The target is a bacterial four-helix bundle protein: MANIEIMKQIIRSSGSVGANYIEANEALSKKDFAMRVKICRKEAKESRYWLKLIEVMGEDTEKRRQSLINEATELMKIFGSIVEKVK

The starting binder is an antibody Fv: VH: EVKLEESGGGLVQPGRSMKLSCVASGFTSDDPSINWVRQSPEKGLEWIAQINVLDGEVETYYSDSVKGRFTISRDDSKSSVYLQMKNLRSEDMGIYYCTWSEVTMENWGQGTSVTVSS VL: DVVMTQTPLSLPVSLGDQASISCRSSQSLLLLFGFNNLHWYLQKPGQSPKLLIHRASNRASGVPDRFSGSGSGTDFTLKISRVEAEDLGVYFCSQSLQYPLTFGGGTKLELK

This is the structural model for those sequences.
Amino acid sequence: MANIEIMKQIIRSSGSVGANYIEANEALSKKDFAMRVKICRKEAKESRYWLKLIEVMGEDTEKRRQSLINEATELMKIFGSIVEKVK
Amino acid sequence: EVKLEESGGGLVQPGRSMKLSCVASGFTSDDPSINWVRQSPEKGLEWIAQINVLDGEVETYYSDSVKGRFTISRDDSKSSVYLQMKNLRSEDMGIYYCTWSEVTMENWGQGTSVTVSS
Amino acid sequence: DVVMTQTPLSLPVSLGDQASISCRSSQSLLLLFGFNNLHWYLQKPGQSPKLLIHRASNRASGVPDRFSGSGSGTDFTLKISRVEAEDLGVYFCSQSLQYPLTFGGGTKLELK
């Protein structure tokens, strides 16, 4: 039960990263672009949070969970760097 | 532009210890990903250890070949990262690079050579 | 561990040629967020590796547009449209998703 609700949040937040990045690429100004990229970072951070809470069994599944946490972590750093460069 | 300088390599006997240093300048990221990568003719490029900093959270990771023997650490006040290597073996020989990354491993030092020989 | 397999091991060229280098991963590098987590590096003789391409197709800062990356999932390609003398060296692919981080064995781009 708890894992099912956590998985729903992961699906929502990870999908939101993609949706907001698509909108960022269509931004008409640097300010609008930066705002959209900040949202991408926030949603990647939320995805990372939920991924750290999900309970998994077995070494292979734990490696997969860690890989997804790493992907979210790298995206947070990328989006953060993009925001800093456009200021 | 980021500049990285490794130091502390040299000749060491098997079973002994050595500490490598990496000093970074020219960057302002609060959330670096910092790695040690070694290179040898036998194994090519081999990732060794990472400090991962994100929003004040610090985590460390190690390859299985060095777990329990090597320790990665950071001194923010000196913009430095260290690799403490204990119980060195011949298979630890190689050129050790530090990488200091905001996005991926985009900044590499020139490397410091580690030779393990009796 | 994620195994990265590069082909060819050696690629002799003439200056001005096109060059193409392949990298295959033992697991998909396209995961939750829709990015291909595959990176390309060039190591010139006596130098450390330099990042060329990140996430399959994004050129790093200062990398000329004659370098392009493509592919998805497990199959990736680095192309050089017109080889210059400064492009000679060993090319590595890498992945940064799963610990341990892993590199390909390298492709040496060298003059005929």

Binder residues carry the prefix H: or L: for the heavy or light chain and are numbered sequentially along each, not by an antibody scheme. Target residues have no prefix. All structures and effects described here are predictions, and none has been checked by experiment.

The site lies on the target's helices, mostly from K63 to F79. At the start, CDR-L1 sets L:F33 among S14, V17, S47, E71, A72 and L75, with L:F35 also on L75. CDR-L3 runs past K63, N70 and E71, while L:S96 and L:R55 engage E74. The heavy chain surrounds K77 with hydrogen bonds and pairs its acidic residues with R41, K45, R48 and K52. Each variant is compared with the parent, meaning the best design so far.

## Variant 1: L:Y99L

L:Y99L comes out behind in the prediction. The tyrosine in CDR-L3 rests against N70, which leucine hardly reaches. A flat ring probably covers this polar surface better than a shorter, branched side chain. The starting design remains the parent.

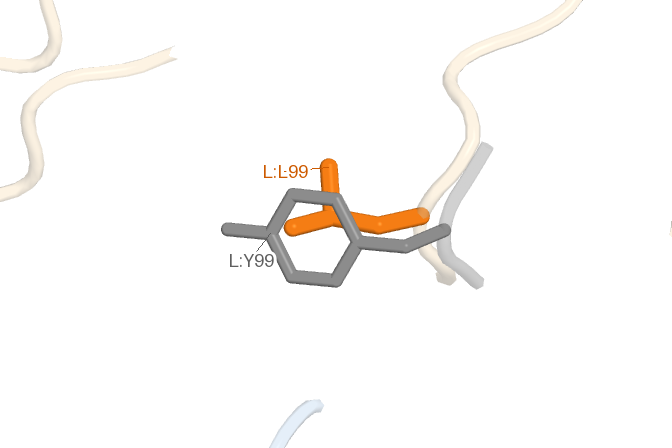
L:Y99L, with the old binder laid onto the new pose, shows the old side chain in gray and the new in orange; target residues, blue in these close-ups, are too distant to appear. Here and below, any dashes link polar atoms that lie close in one sampled model; the text counts only contacts that most of the models share.

## Variant 2: L:L97F

With L:L97F, computed binding goes down sharply. The leucine in CDR-L3 lies against E71 and hydrogen-bonds to N70 through its backbone. The variant yields no reliable pose, so the cause is uncertain, though the ring may not fit the loop as it sits in this parent.

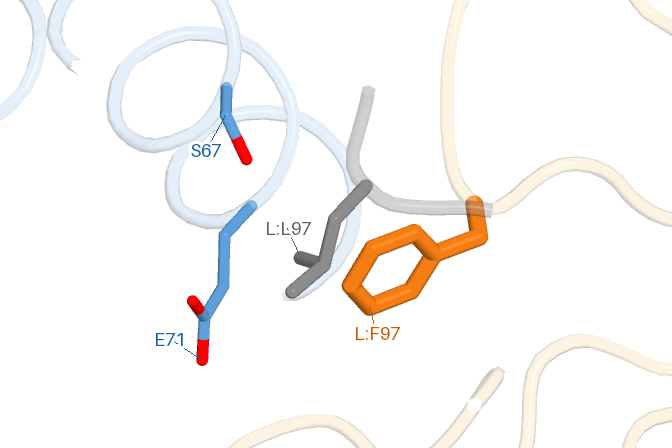
L:L97F is shown with target S67 and E71.

## Variant 3: H:E102V

H:E102V leaves predicted affinity about level. The glutamate in CDR-H3 only grazes K77 and S81, whereas valine leans on K77 and adds a backbone hydrogen bond to it. H:D31 stops packing against the same lysine, which may cancel the gain. The replacement is not kept.

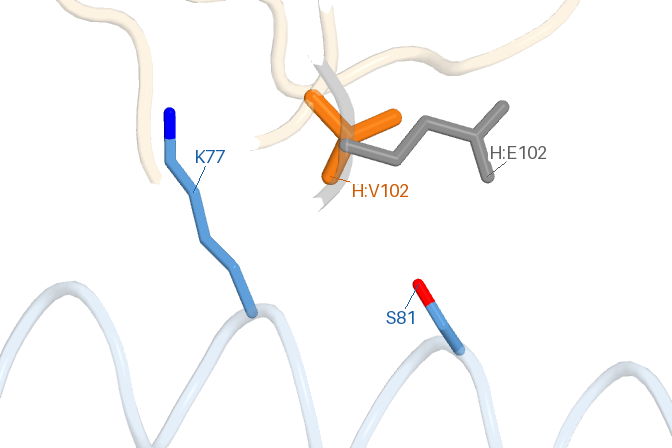
H:E102V is shown with target K77 and S81.

## Variant 4: L:F35E

L:F35E is far less likely to bind, by the model. The CDR-L1 phenylalanine covers L75, and with glutamate the complex cannot be placed with confidence. The likely difficulty is trading a hydrophobic ring for a charge that is costly to bury against leucine.

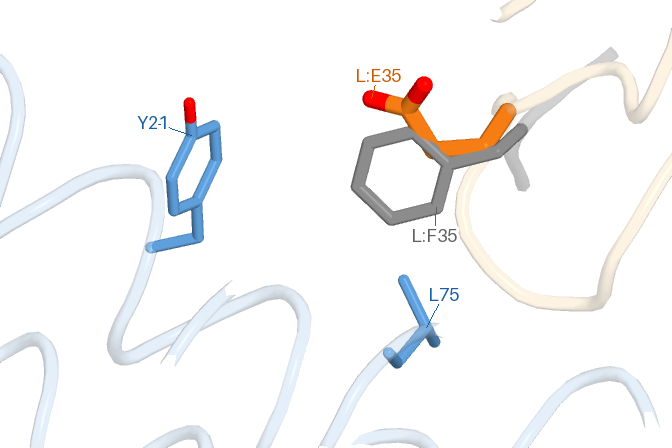
L:F35E, laid onto the parent's pose, is shown with target Y21 and L75.

## Variant 5: H:E102V/L:L97F

The pair H:E102V/L:L97F underperforms in silico. Here H:V102 merely brushes K77 and S81, and L:F97 gives up leucine's hold on N70 and E71. In CDR-L1, L:L31 leaves L68, and L:F33 leaves S47 and A72. Since the valine alone is neutral and the phenylalanine alone unfavorable, the ring is the likelier cause.

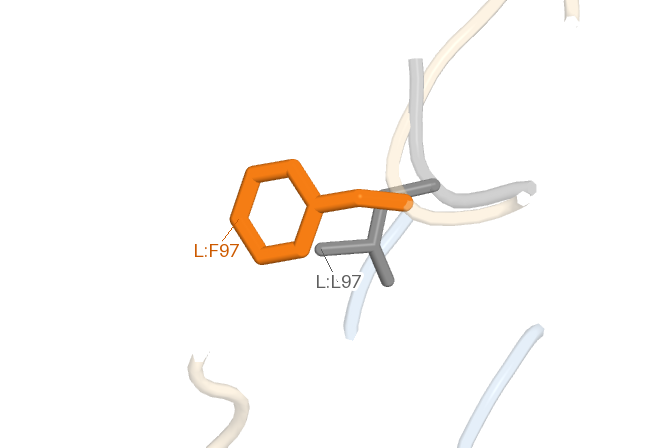
L:L97F is shown with the old binder laid onto the new pose and no target residue near enough to draw.

## Variant 6: L:Q98K

Predicted affinity falls with L:Q98K. The CDR-L3 glutamine lies against K63, while lysine hydrogen-bonds to S67 instead, perhaps avoiding a like charge. The binder shifts, and H:D31 and H:P32 lose their backbone hydrogen bonds to K77. The new bond apparently does not repay those distant losses.

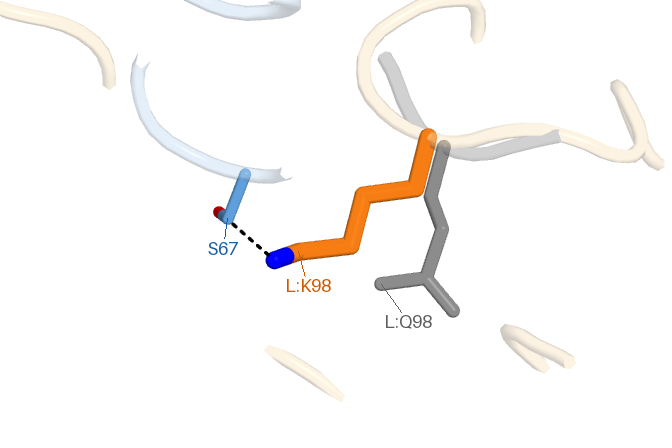
L:Q98K is shown with target S67, the old binder laid onto the new pose.

## Variant 7: L:R55W

L:R55W comes out far behind in the prediction. The CDR-L2 arginine forms a salt bridge with E74 and lies along I78. No dependable pose emerges with tryptophan, which cannot pair with the acid and may be too bulky for the space.

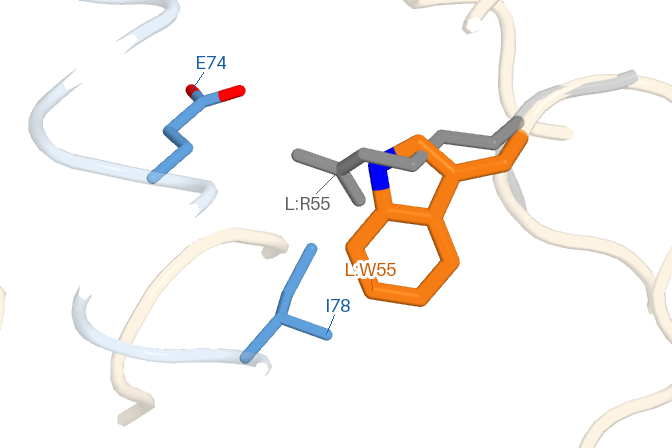
L:R55W, laid onto the parent's pose, is shown with target E74 and I78.

## Variant 8: L:S96T

For L:S96T, computed binding goes down. The CDR-L3 serine hydrogen-bonds to E74. Threonine keeps a hydroxyl but makes only glancing contact with N70 and E74, and L:L32 loses its backbone hydrogen bond to E71. The added methyl may disturb the local geometry.

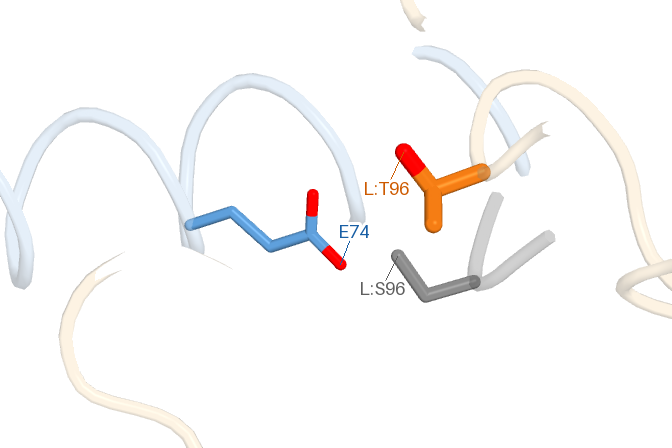
L:S96T is shown with target E74.

## Variant 9: H:E57D/L:L31T

H:E57D/L:L31T outperforms the parent in silico and takes its place. In CDR-L1, leucine only packs on L68. Threonine keeps that contact and also meets E71, with a hydrogen bond that suits a small hydroxyl side chain beside an acid. Nearby, L:F33 gains L68 and L:F35 gains Y21.

In CDR-H2, the shorter aspartate keeps the salt bridge to K52 but drops the one to R48. H:P32 and H:N52 also lose their hydrogen bonds to K77. The contacts point toward the threonine, but neither replacement is tried alone, so the credit cannot be assigned.

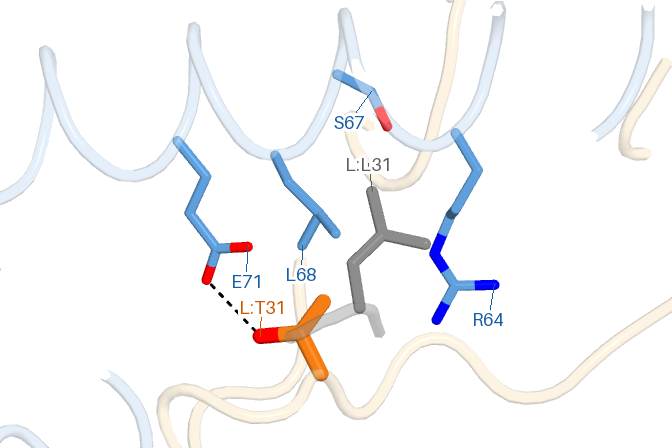
L:L31T is shown with target R64, S67, L68 and E71.

## Variant 10: H:E102I/L:F33L

Predicted affinity falls steeply with H:E102I/L:F33L. Unlike the glutamate, isoleucine packs on K77 and makes a backbone hydrogen bond to it. However, L:F33 spans S14, V17, S47, L68, E71, A72 and L75, and leucine retains only L75. The pose shifts, and better heavy-chain bonding to K77 does not compensate. Emptying this pocket between helices is the probable cause, though the pair is not separated.

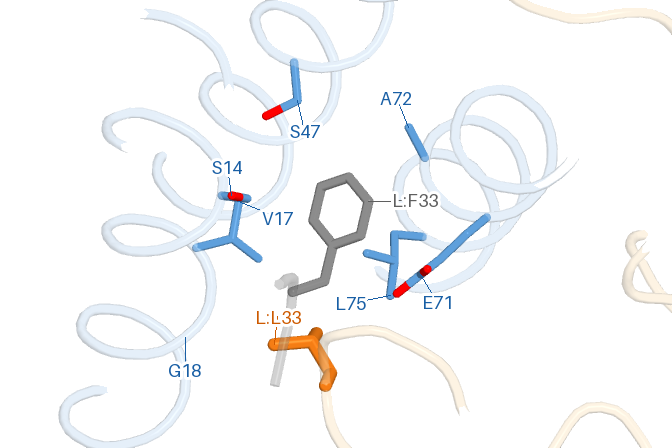
L:F33L is shown with target S14, V17, G18, S47, E71, A72 and L75.

## Variant 11: L:T31P

By the model, L:T31P is much less likely to bind. Proline still touches E71 but loses threonine's hydrogen bond to it and the contact with L68. L:N37 lets go of E71 too, and L:F33 of L68. Proline has no hydrogen-bond donor and restricts the backbone, so it plausibly unsettles much of CDR-L1.

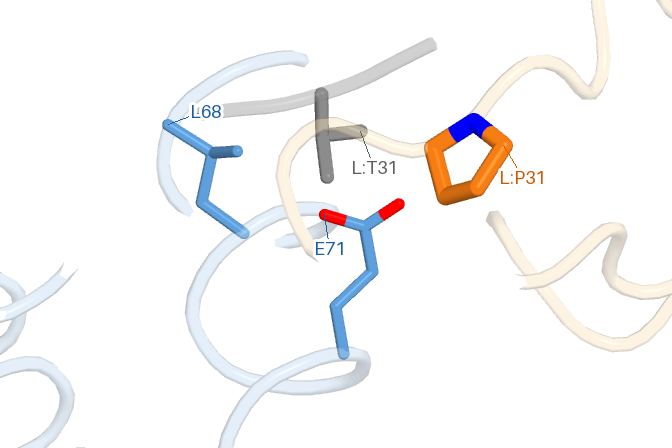
L:T31P is shown with target L68 and E71.

## Variant 12: H:L54W

H:L54W underperforms in silico. The CDR-H2 leucine nestles among R48, T73 and M76, but tryptophan keeps only R48. The larger ring seems unable to settle into that patch, so more hydrophobic bulk buys less contact.

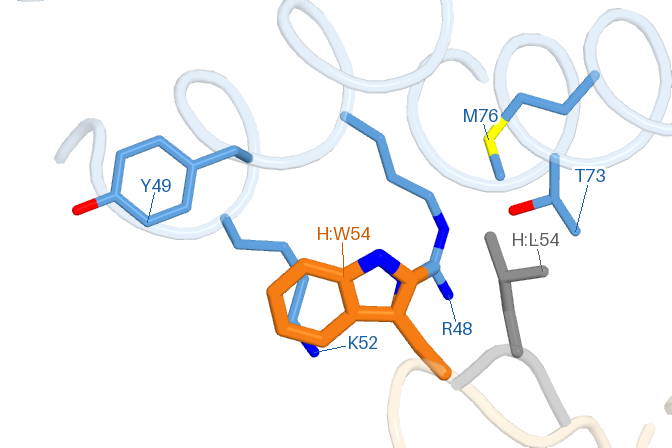
H:L54W is shown with target R48, Y49, K52, T73 and M76.

## Variant 13: H:D31E/L:T31H

Computed binding goes down heavily with H:D31E/L:T31H. In the parent, the backbone of H:D31 in CDR-H1 bonds to K77, and L:T31 sits against L68 and E71. The variant has no trustworthy pose. Histidine might crowd the threonine's site, but either replacement could be responsible.

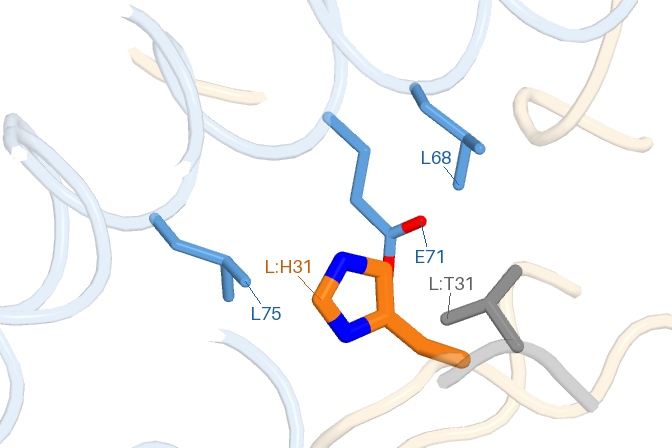
L:T31H, laid onto the parent's pose, is shown with target L68, E71 and L75.

## Variant 14: L:L97M

L:L97M lands well behind in the prediction. In this parent, the leucine packs on R64 and makes a backbone hydrogen bond to S67, having moved from N70 and E71. Methionine gives no convincing pose, and the contacts do not explain so large an effect from so mild a change.

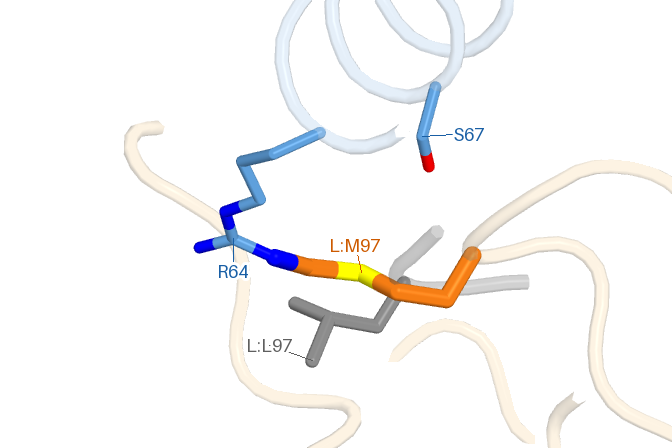
L:L97M is shown with target R64 and S67.

## Variant 15: H:E102V

On the current parent, H:E102V raises predicted affinity, and it is carried forward. As in variant 3, valine replaces a loosely engaged glutamate, packs on K77 and bonds to it through the backbone. This time H:P32, H:N52 and H:V53 also recover hydrogen bonds to K77, although the L:R55 salt bridge to E74 is lost. The starting design already has those hydrogen bonds, which may be why valine adds nothing there.

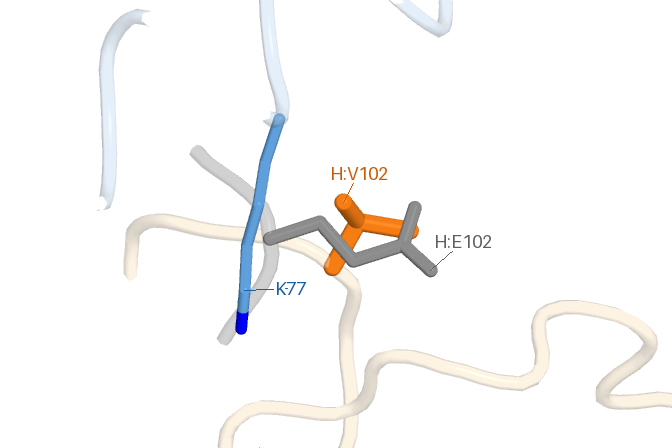
H:E102V is shown with target K77.

## Variant 16: L:F35L

With L:F35L, predicted affinity falls a long way. The phenylalanine now reaches Y21, L75 and F79, while leucine touches only L75, and L:N37 loses its hydrogen bond to E71. Together with the glutamate result, this suggests that the position needs the breadth of a ring as well as hydrophobicity.

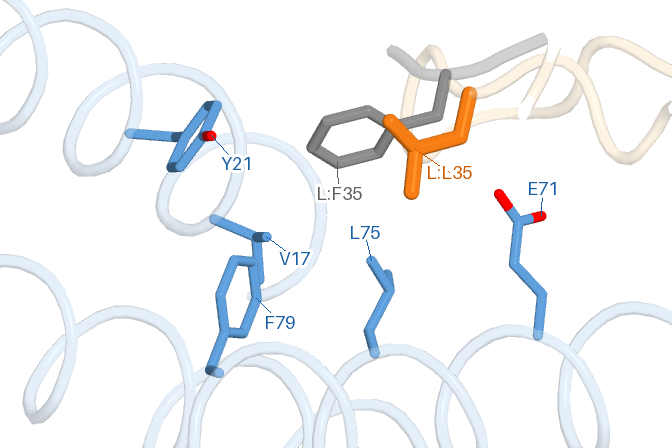
L:F35L is shown with target V17, Y21, E71, L75 and F79.

## Variant 17: L:S96G/L:Q98G

L:S96G/L:Q98G underperforms badly in silico. Both residues have only marginal contacts in this parent, the serine with E74 and the glutamine with K63 and S67. The glycines just skim S67, and the L:R55 salt bridge even returns. Contacts therefore explain little, though the glycines may leave CDR-L3 too flexible.

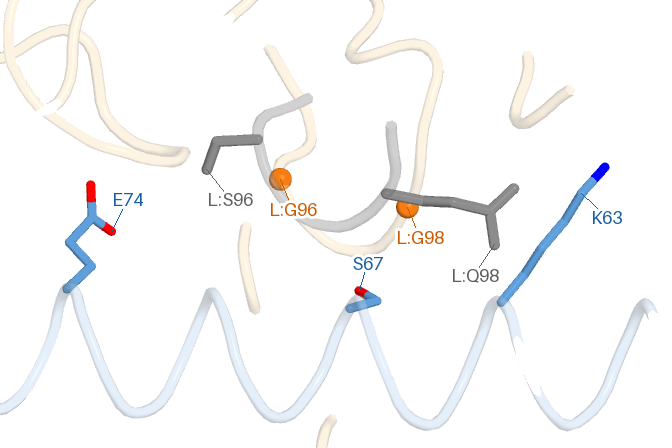
L:S96G/L:Q98G is shown with target K63, S67 and E74.

## Variant 18: L:L97F

L:L97F now comes out ahead in the prediction and is kept. Leucine packs on S67 and bonds to it through the backbone, whereas phenylalanine makes both kinds of contact with R64, whose long side chain offers a good surface for a ring. H:Q50 and H:N52 gain hydrogen bonds to N70, and H:D57 a salt bridge to R48, while L:T31 leaves L68.

Variant 5 has the same H:V102 and L:F97 but lacks H:E57D/L:L31T. That pair therefore appears to be what lets the ring help, perhaps by changing how CDR-L3 sits.

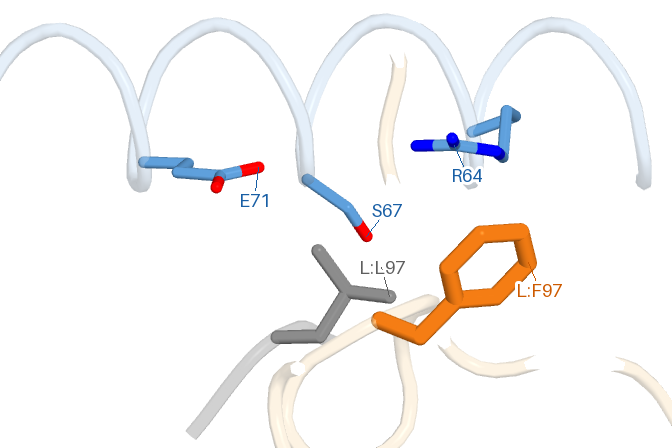
L:L97F is shown with target R64, S67 and E71.

## The resulting design

The best design overall carries H:E57D/H:E102V/L:L31T/L:L97F. It has a confidently modelled interface and comes out far ahead of the start in the prediction.

Its sequence is: VH: EVKLEESGGGLVQPGRSMKLSCVASGFTSDDPSINWVRQSPEKGLEWIAQINVLDGDVETYYSDSVKGRFTISRDDSKSSVYLQMKNLRSEDMGIYYCTWSVVTMENWGQGTSVTVSS VL: DVVMTQTPLSLPVSLGDQASISCRSSQSLLTLFGFNNLHWYLQKPGQSPKLLIHRASNRASGVPDRFSGSGSGTDFTLKISRVEAEDLGVYFCSQSFQYPLTFGGGTKLELK

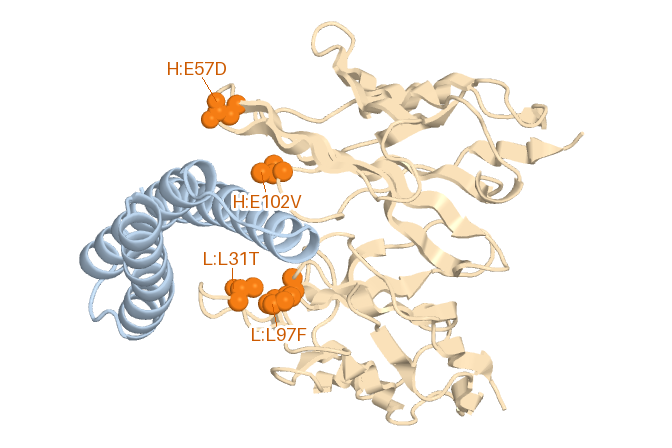
The whole final complex is shown with the target in pale blue, the binder in pale orange and the side chains that differ from the start as orange spheres.

Against this target, the predictions favor aromatic rings on the hydrophobic surface around L75, with L:F33 filling the pocket toward V17 and A72 and L:F35 covering Y21 and F79. Beside them, E71 takes hydrogen bonds from the small polar residues L:T31 and L:N37, and E74 pairs with L:R55. CDR-L3 does best with tyrosine at L:99 against N70, and with serine and glutamine retained at L:96 and L:98.

On the heavy-chain side, the model favors hydrogen bonds around K77, largely from backbone, with compact hydrophobic side chains at H:54 and H:102. The acids H:D57 and H:E59 complement R48 and K52. The benefits of H:V102 and of L:F97 against R64 depend on context, appearing only once H:E57D/L:L31T is present.

The predictions argue against shrinking the CDR-L1 rings or putting an acid at L:35, against tryptophan at H:54 or L:55, and against proline at L:31, methionine at L:97 or paired glycines in CDR-L3.